User: The target is a DUF1934 domain-containing protein from Mycoplasmatota, and the binder is a nanobody, numbered sequentially along its chain.

Target: MKINFKSTILAQNTDEPNVIQFTAEVEKTSNEEYQVYDFREPSENIRNRIEISHDQKRINIFAGTVYVELLWQQEAHFTLSVTGPENQLIEMPITSVWNKKEFSENKYSFEYELFAPNGLEQMKLGDYHIVLTIEE

Starting nanobody: QVKLEESGGGLVQAGRSLRLSCAASEHLSKFLTMGWFRQAPGKERESVAVIIIWNDSTSYADSVKGRFTISRDNAKKTLYLQMNSLKPEDTAVYYCAAKGFDVTGERSWGQGTQVTVSS

A model of the two together, with the target as the first chain:
Amino acid sequence: MKINFKSTILAQNTDEPNVIQFTAEVEKTSNEEYQVYDFREPSENIRNRIEISHDQKRINIFAGTVYVELLWQQEAHFTLSVTGPENQLIEMPITSVWNKKEFSENKYSFEYELFAPNGLEQMKLGDYHIVLTIEE
Amino acid sequence: QVKLEESGGGLVQAGRSLRLSCAASEHLSKFLTMGWFRQAPGKERESVAVIIIWNDSTSYADSVKGRFTISRDNAKKTLYLQMNSLKPEDTAVYYCAAKGFDVTGERSWGQGTQVTVSS
């Protein structure tokens, strides 16, 4: 079983998107809450796990130390960790906004925005588009 | 792929200053963090300073705190490390690194610039 993964990221204040696309072997599993896809990014063998709730209103994305939480038509609040000097973790609150999806039997297309605090304001980090295509 | 190119290294007397530059092939807003790492002979690479791009929050290793300053210039796509009051123990190859928001989680690395501090 294979997954085609495409990520298009337009960072705030940039005019050229970053596009990553690959095909990988995928393990498809399911639990009470989620349809689960486990795969490895092939260039650096980084573990990826994508959890899609059965009602398709929640998505959790894990890639190495990166974590993103998406709630359909709601803000999701989660923590992103960055390693600083002397292996200190710098934890940052992140807000996601997810209002666009197109799901079919073997294809998940979703678009979201991320925000982070900057002083008393929220700053947009970028626009994110992920397309997952499952191939038997 | 993002390319990072360090410059500004060299031989300098203890107590003097040096400014390192890192030119990026992409707008800095593409990155979550940028930072400087160093590797002395026979030692592991260590993080020296990190900047969080969207809010300019910084973090430093204790050994350089108060002497080194990380900064950036978005228009020039350049990261800086101002190194003041240099000590012989600051002698190392200095590397620029950047980490994006992509789901791969990998860092981009420069090729490094040598800094040598003489007594």

How does it sit?

Reply: Mostly on hydrophobic side chains of the target's strands. From CDR1, Leu32 rests on target Leu80, Val82 and Met92. From CDR2, Trp54 lies across a patch including target Met92, Met123 and Leu125, while CDR3 stretches from target Tyr128 to Phe5 and Glu41. All structures and binding effects here come from computation, not measurement.

User: Val103, in CDR3, touches target Phe5 and Ile61. True or false: Val103His is predicted to cost some binding.

Reply: False; predicted binding is retained, and the starting design remains the baseline. Histidine keeps both contacts, reaches target Ile130, and hydrogen-bonds to Tyr112 and, through its backbone, Asn48. Those bonds may only repay the cost of taking a polar ring out of water.

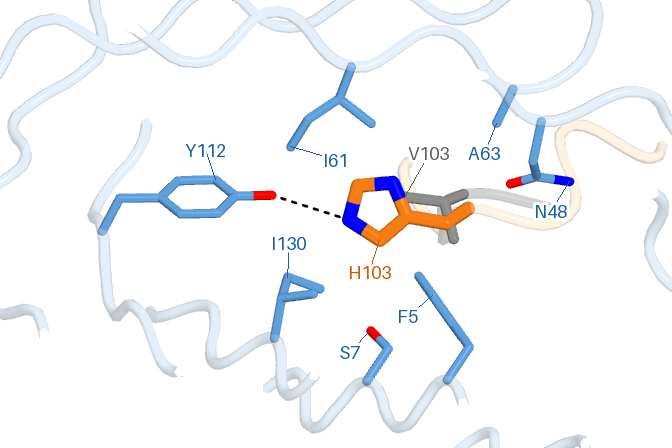
Val103His near target Phe5, Ile61 and Tyr112, with the old side chain gray, the new one orange and target residues blue. The close-ups each come from a single predicted structure, whose polar contacts are dashed; the text counts only contacts that most of the models share.

User: In CDR3, Lys99 grazes target Val66, and Phe101 rests on Leu125 and Tyr128. Does Lys99Leu with Phe101Tyr lose or gain predicted affinity?

Reply: It loses affinity in the prediction, so the baseline stands. Leu99 finds target Val82, but Tyr101 keeps only Leu125. The added hydroxyl may suit this greasy patch poorly, though losing the lysine could also be responsible.

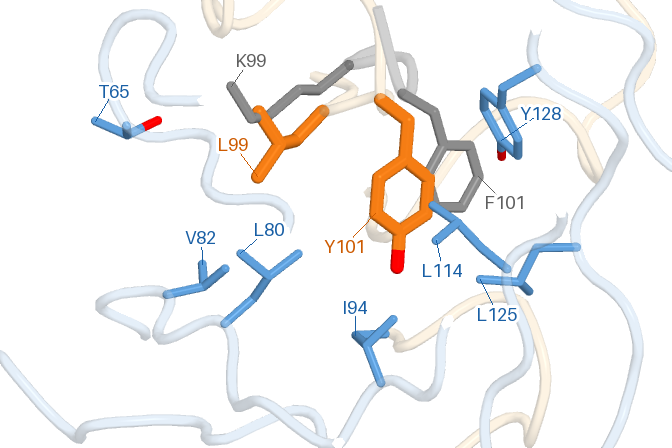
Lys99Leu and Phe101Tyr with target Val82, Leu125 and Tyr128.

User: Ile52, in CDR2, leans on target Met92. Does the Ile52Glu mutant lose computed affinity?

Reply: Yes, computed affinity is lost, and the substitution is dropped. Glutamate touches target Ile90 instead. A carboxylate probably gives up water here with no positive partner in return, and new hydrogen bonds elsewhere do not compensate.

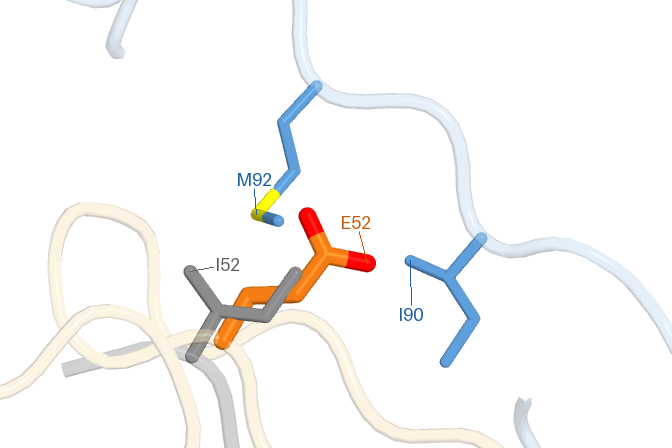
Ile52Glu beside target Ile90 and Met92.

User: Leu32 sits on target Leu80, Val82 and Met92, while Asn55 in CDR2 has no lasting contact. Do Leu32Arg and Asn55Asp make the modelled binder stickier?

Reply: No, it is predicted to be far less sticky, and neither is kept. The mutant cannot be placed reliably, so its contacts are unknown. Pushing a charge into a hydrophobic cluster is a plausible cause, but Asn55Asp may contribute.

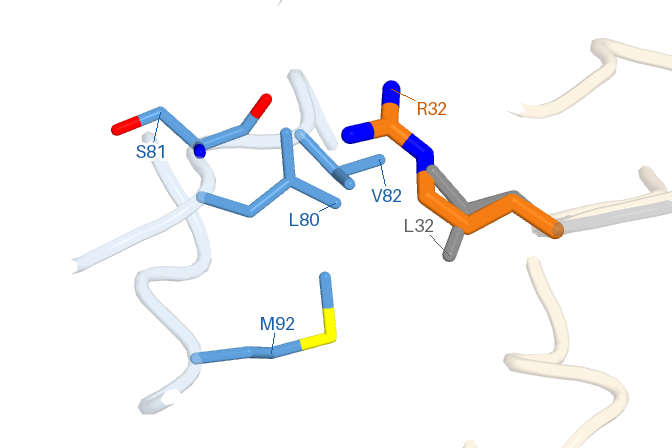
Leu32Arg, laid onto the baseline's pose, with target Leu80, Val82 and Met92.

User: Back to Phe101, on target Leu125 and Tyr128. True or false: Phe101Trp would weaken predicted binding.

Reply: False; predicted binding holds about level, and phenylalanine stays. Tryptophan keeps both neighbours and adds target Leu80, Ile94 and Leu114. There seems to be room for a larger ring, but the wider contact brings no clear benefit.

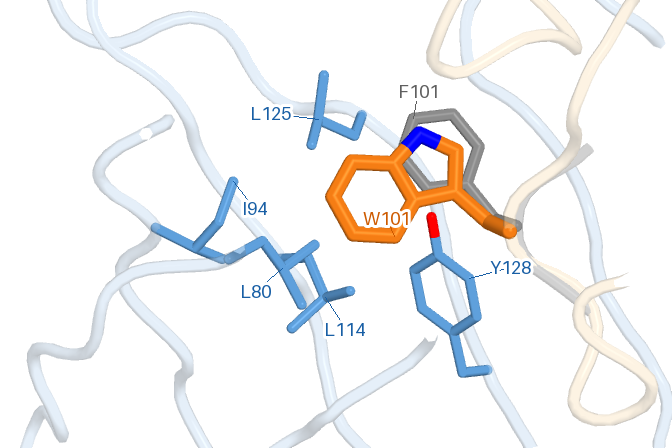
Phe101Trp among target Leu80, Ile94, Leu114, Leu125 and Tyr128.

User: Next, Phe101Leu replaces that same ring, and Thr104Val changes a CDR3 residue lying against target Glu41. Which way does predicted affinity go?

Reply: It gains predicted affinity, and this mutant becomes the baseline. Leu101 keeps target Leu125 and Tyr128 and adds a backbone hydrogen bond to Tyr128. Val104, with a methyl in place of threonine's hydroxyl, takes over target Phe5 from Val103. A better-seated backbone or the nonpolar match could each explain the gain.

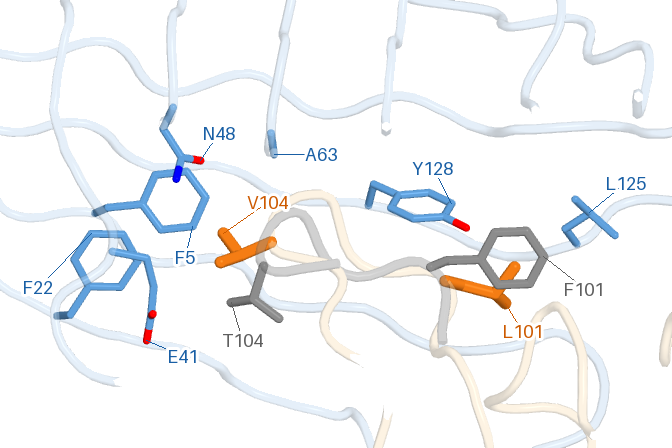
Phe101Leu and Thr104Val with target Phe5, Glu41, Leu125 and Tyr128.

User: Ser59, in CDR2, only brushes target Pro85, Gln88 and Ile90. Is Ser59Thr expected to lose affinity?

Reply: No, predicted affinity is preserved, and the baseline is unchanged. Threonine settles against target Pro85 and Ile90, but one extra methyl group probably buries too little surface to matter.

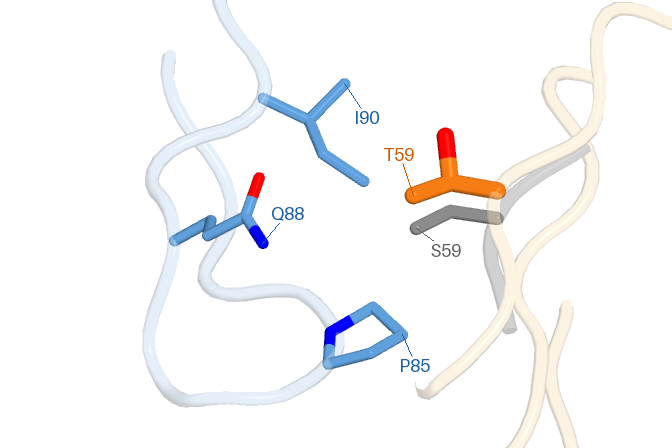
Ser59Thr beside target Pro85, Gln88 and Ile90.

User: Ser57 in CDR2 has no regular partner, and Glu106 in CDR3 touches target Glu44 and Ile46. Do Ser57Ile and Glu106Arg make the binder stickier in the model?

Reply: Yes, it is predicted to be stickier, and both join the baseline. Arg106 lies against target Glu41 and Glu44, forming a salt bridge with Glu41, while Ile57 still has no consistent contact. Reversing a negative charge beside two glutamates is the likely reason, although the substitutions are not tried separately.

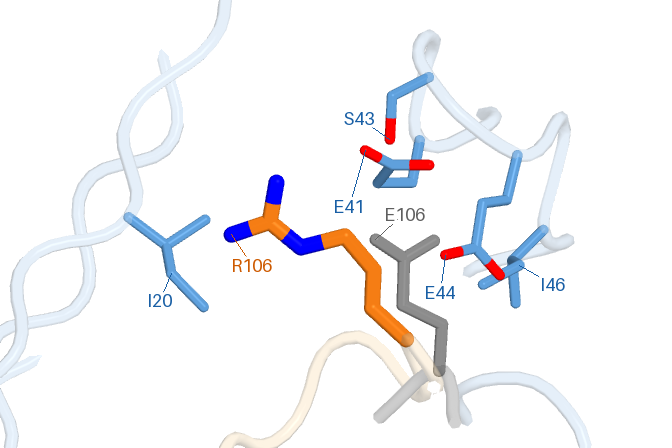
Glu106Arg with target Glu41, Glu44 and Ile46.

User: Ile52 now touches target Ile90 and Met92, and Lys99 hydrogen-bonds to Thr65. True or false: Ile52Arg with Lys99Arg would cost computed binding.

Reply: True, computed binding is lost, and the pair is set aside. Arg99 keeps the hydrogen bond and reaches target Val82, but Arg52 retains only Met92. Together with the glutamate result, this suggests that position 52 dislikes either charge, though Arg99 may share the blame.

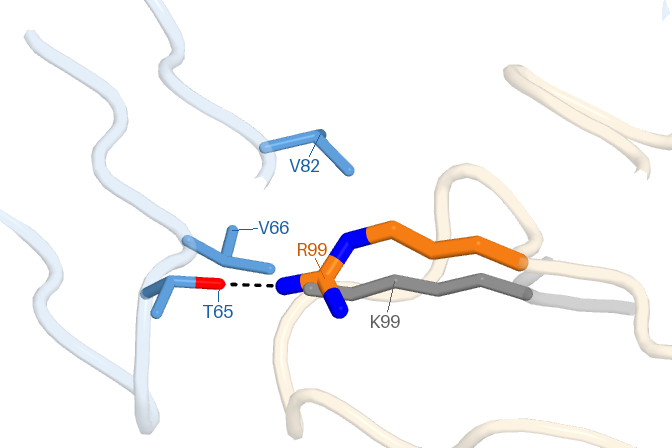
Lys99Arg near target Thr65, Val66 and Val82.

User: Leu32 now rests on target Leu80, and Val50 in CDR2 on Pro85. Does Leu32Tyr with Val50Gly raise or lower predicted affinity?

Reply: It lowers predicted affinity, so the baseline holds. Tyr32 adds target Val82, but Gly50 scarcely reaches Pro85, and the binder's Trp54 and Ser59 each lose a hydrogen bond. The bulkier ring may shift the binder, or glycine may leave a gap.

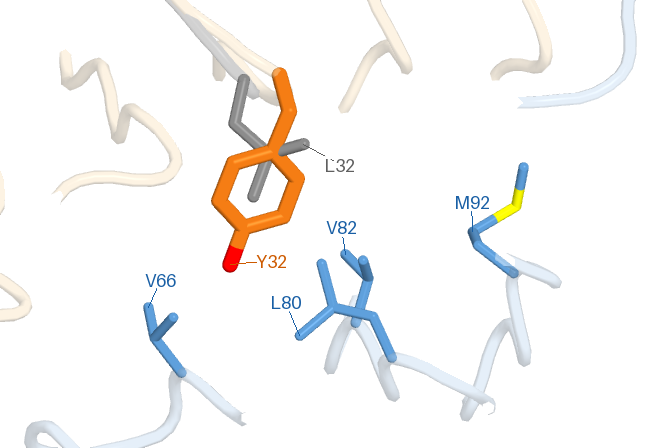
Leu32Tyr with target Leu80, Val82 and Met92.

User: Val104 contacts target Phe5, Ile20 and Phe22, and the backbone of Arg107 in CDR3 hydrogen-bonds to Glu44. Do Val104Ile and Arg107Met lose modelled affinity?

Reply: No, modelled affinity is about the same, and neither is adopted. Ile104 keeps those neighbours and adds target Glu41, while Met107 only skims Glu44. Both changes may be minor, or they may cancel.

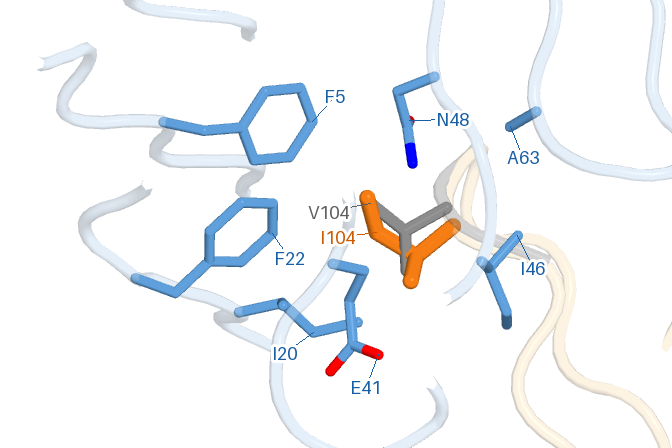
Val104Ile among target Phe5, Ile20, Phe22 and Glu41.

User: Gly105, in CDR3, makes only glancing contact with target Ile46, Ala63 and Val66. Is Gly105Pro predicted to make the binder stickier?

Reply: Yes, stickier in the prediction, and it enters the baseline. Proline presses against all three, and as the only substitution it earns the credit. Its nonpolar ring probably fills space that glycine leaves empty, and may also stiffen the loop in a suitable shape.

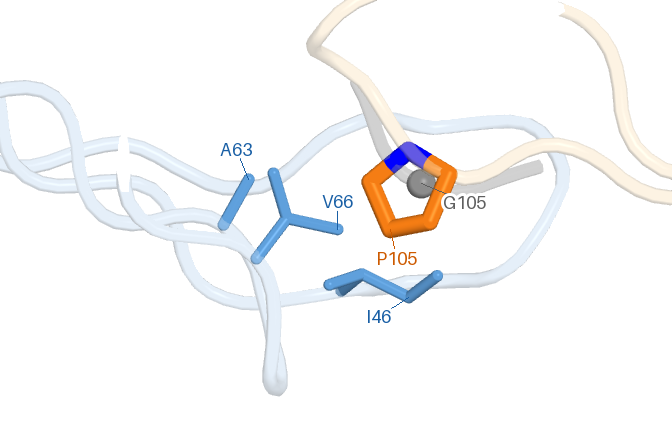
Gly105Pro against target Ile46, Ala63 and Val66.

User: Asp56 in CDR2 has no persistent contact, and Asp102 in CDR3 lies on target Ile9 and Ile20. True or false: Asp56Gly with Asp102Gly would reduce predicted binding.

Reply: False; predicted binding is retained, and the baseline keeps both aspartates. Gly56 stays free, and Gly102 just grazes target Ile9 and Tyr128. An aspartate against hydrophobic residues probably contributes little, so there may be little to lose.

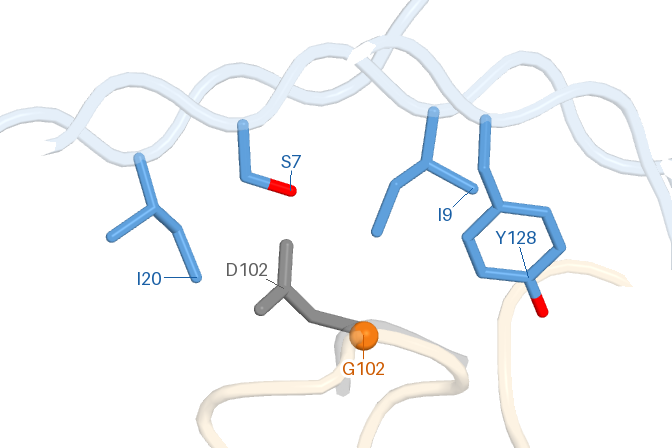
Asp102Gly near target Ile9, Ile20 and Tyr128.

User: Leu101 touches target Leu125, and its backbone hydrogen-bonds to Tyr128. Does Leu101Gly gain or lose computed affinity?

Reply: It loses a great deal of computed affinity, so leucine stays. Glycine hardly touches target Ile9 and Tyr128, and both the Leu125 contact and the hydrogen bond disappear. The side chain seems to supply hydrophobic contact while holding the backbone in place.

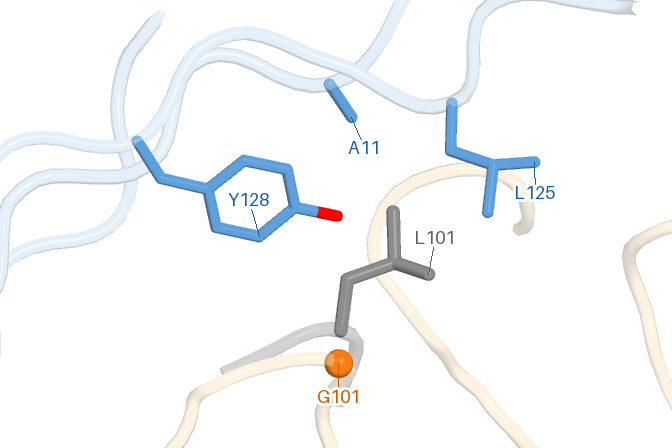
Leu101Gly with target Leu125 and Tyr128.

User: Lys30 in CDR1 touches target Thr14 and hydrogen-bonds to Glu16 and Asn18. Trp54 covers target Met92, Ile94, Ala116, Met123 and Leu125, with hydrogen bonds to Pro117 and Asn118. Do Lys30Asn and Trp54Val lose predicted affinity?

Reply: No, predicted affinity is preserved, though neither is carried forward. Asn30 makes only faint contact, Val54 keeps just target Met123 and Leu125, and the binder's Asn55 takes up a hydrogen bond to Pro117. The contacts do not explain why so much can go at no clear cost.

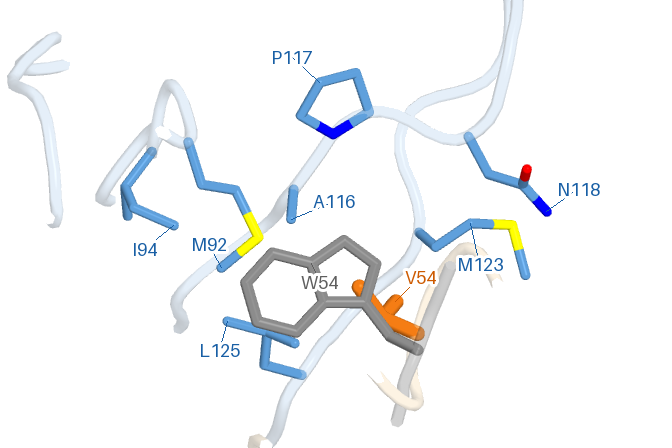
Trp54Val with target Met92, Pro117, Met123 and Leu125.

User: Asp102 lies on target Ile9 and Ile20. Arg106 touches target Ile20, salt-bridges to Glu41 and hydrogen-bonds to Ser43. Do Asp102Gly and Arg106Gly make the modelled binder stickier?

Reply: No, far less sticky by prediction, and the baseline stands. Both glycines make little contact, Arg106's polar bonds are gone, and Leu101 loses its hydrogen bond to target Tyr128. Since Asp102Gly is tolerated alongside Asp56Gly, losing the arginine is the likelier cause, although two glycines together may also loosen CDR3.

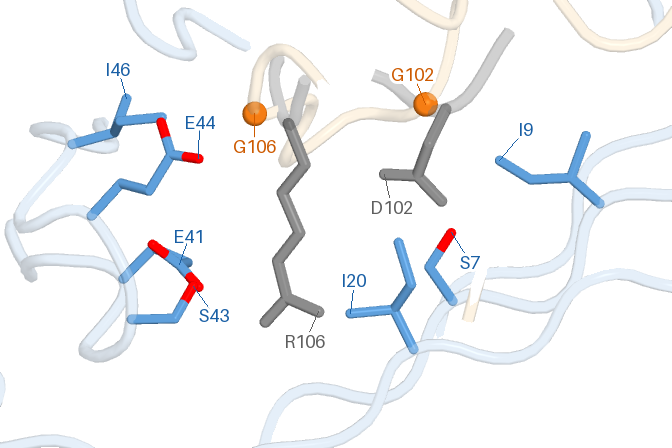
Asp102Gly and Arg106Gly with target Ile9, Ile20, Glu41 and Ser43.

User: Leu32 rests on target Leu80, and Asp102 on Ile9 and Ile20. True or false: Leu32Phe with Asp102Ile would cost predicted binding.

Reply: True, much predicted binding is lost, and both are discarded. Phe32 adds target Val82 and Met92, but Ile102 leaves its old partners and only brushes Val66, Val68 and Leu114. Leu101 again loses its hydrogen bond to target Tyr128. Either bulkier residue might be displacing CDR3.

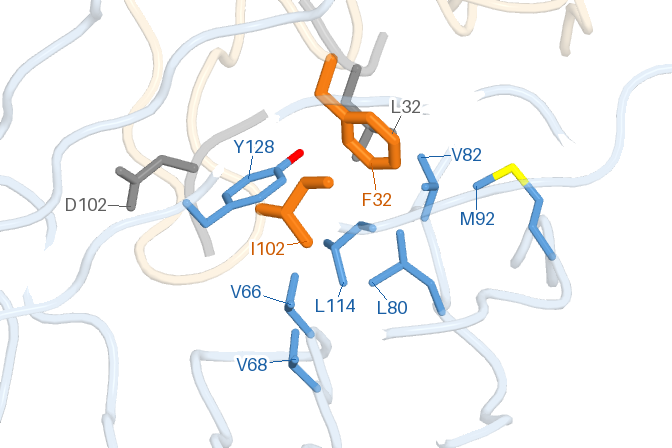
Leu32Phe and Asp102Ile with target Val66, Leu80, Val82, Met92 and Leu114.

User: Glu26, in CDR1, sits near the like-charged target Glu16, and Ser59 now hydrogen-bonds to Gln88. Does Glu26Asp with Ser59Thr lose or gain predicted affinity?

Reply: Neither gain nor loss is predicted, so the baseline remains. The shorter Asp26 avoids target Glu16 and grazes Asn18, while Thr59 trades the hydrogen bond for contact with Pro85 and Ile90. As with Ser59Thr alone, the effects appear small.

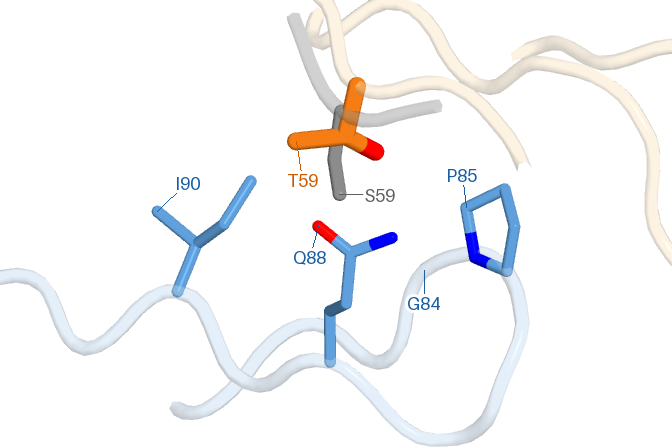
Ser59Thr near target Pro85, Gln88 and Ile90.

User: Which design is best overall?

Reply: The one carrying Ser57Ile, Phe101Leu, Thr104Val, Gly105Pro and Glu106Arg. It is predicted to bind far better than the start, with moderate confidence in the modelled interface.

Final nanobody: QVKLEESGGGLVQAGRSLRLSCAASEHLSKFLTMGWFRQAPGKERESVAVIIIWNDITSYADSVKGRFTISRDNAKKTLYLQMNSLKPEDTAVYYCAAKGLDVVPRRSWGQGTQVTVSS

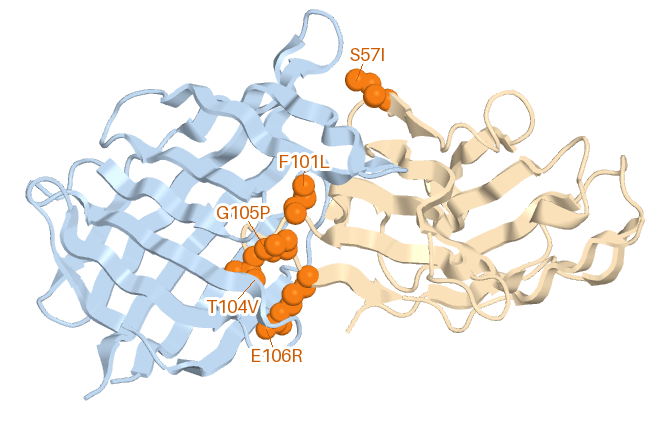
The whole final complex, with the target pale blue, the binder pale orange and side chains that differ from the start as orange spheres.

User: What does this target want from a binder?

Reply: The predictions favor a closely fitted, largely hydrophobic CDR3 with a well-placed positive charge. Position 101 needs a nonpolar side chain on target Leu125, with leucine's backbone bonding to Tyr128. Proline suits position 105, against target Ile46, Ala63 and Val66. Valine at 104 by target Phe5 and arginine at 106 by Glu41 are also favored, though each arrives with a second substitution.

Outside CDR3, the predictions favor keeping Ile52 on target Ile90 and Met92, and Leu32 on Leu80. Every mutant replacing Leu32 fares worse, although none changes it alone. Binder positions 30, 54, 59 and 103 tolerate the replacements tried.

Avoid charge at position 52, glycine at 101 and, less certainly, bulky or charged residues at 32, isoleucine at 102 and glycine at 106. Extra contacts alone often leave predicted binding unchanged, while all three mutants that lose the backbone hydrogen bond to target Tyr128 are predicted to bind far worse.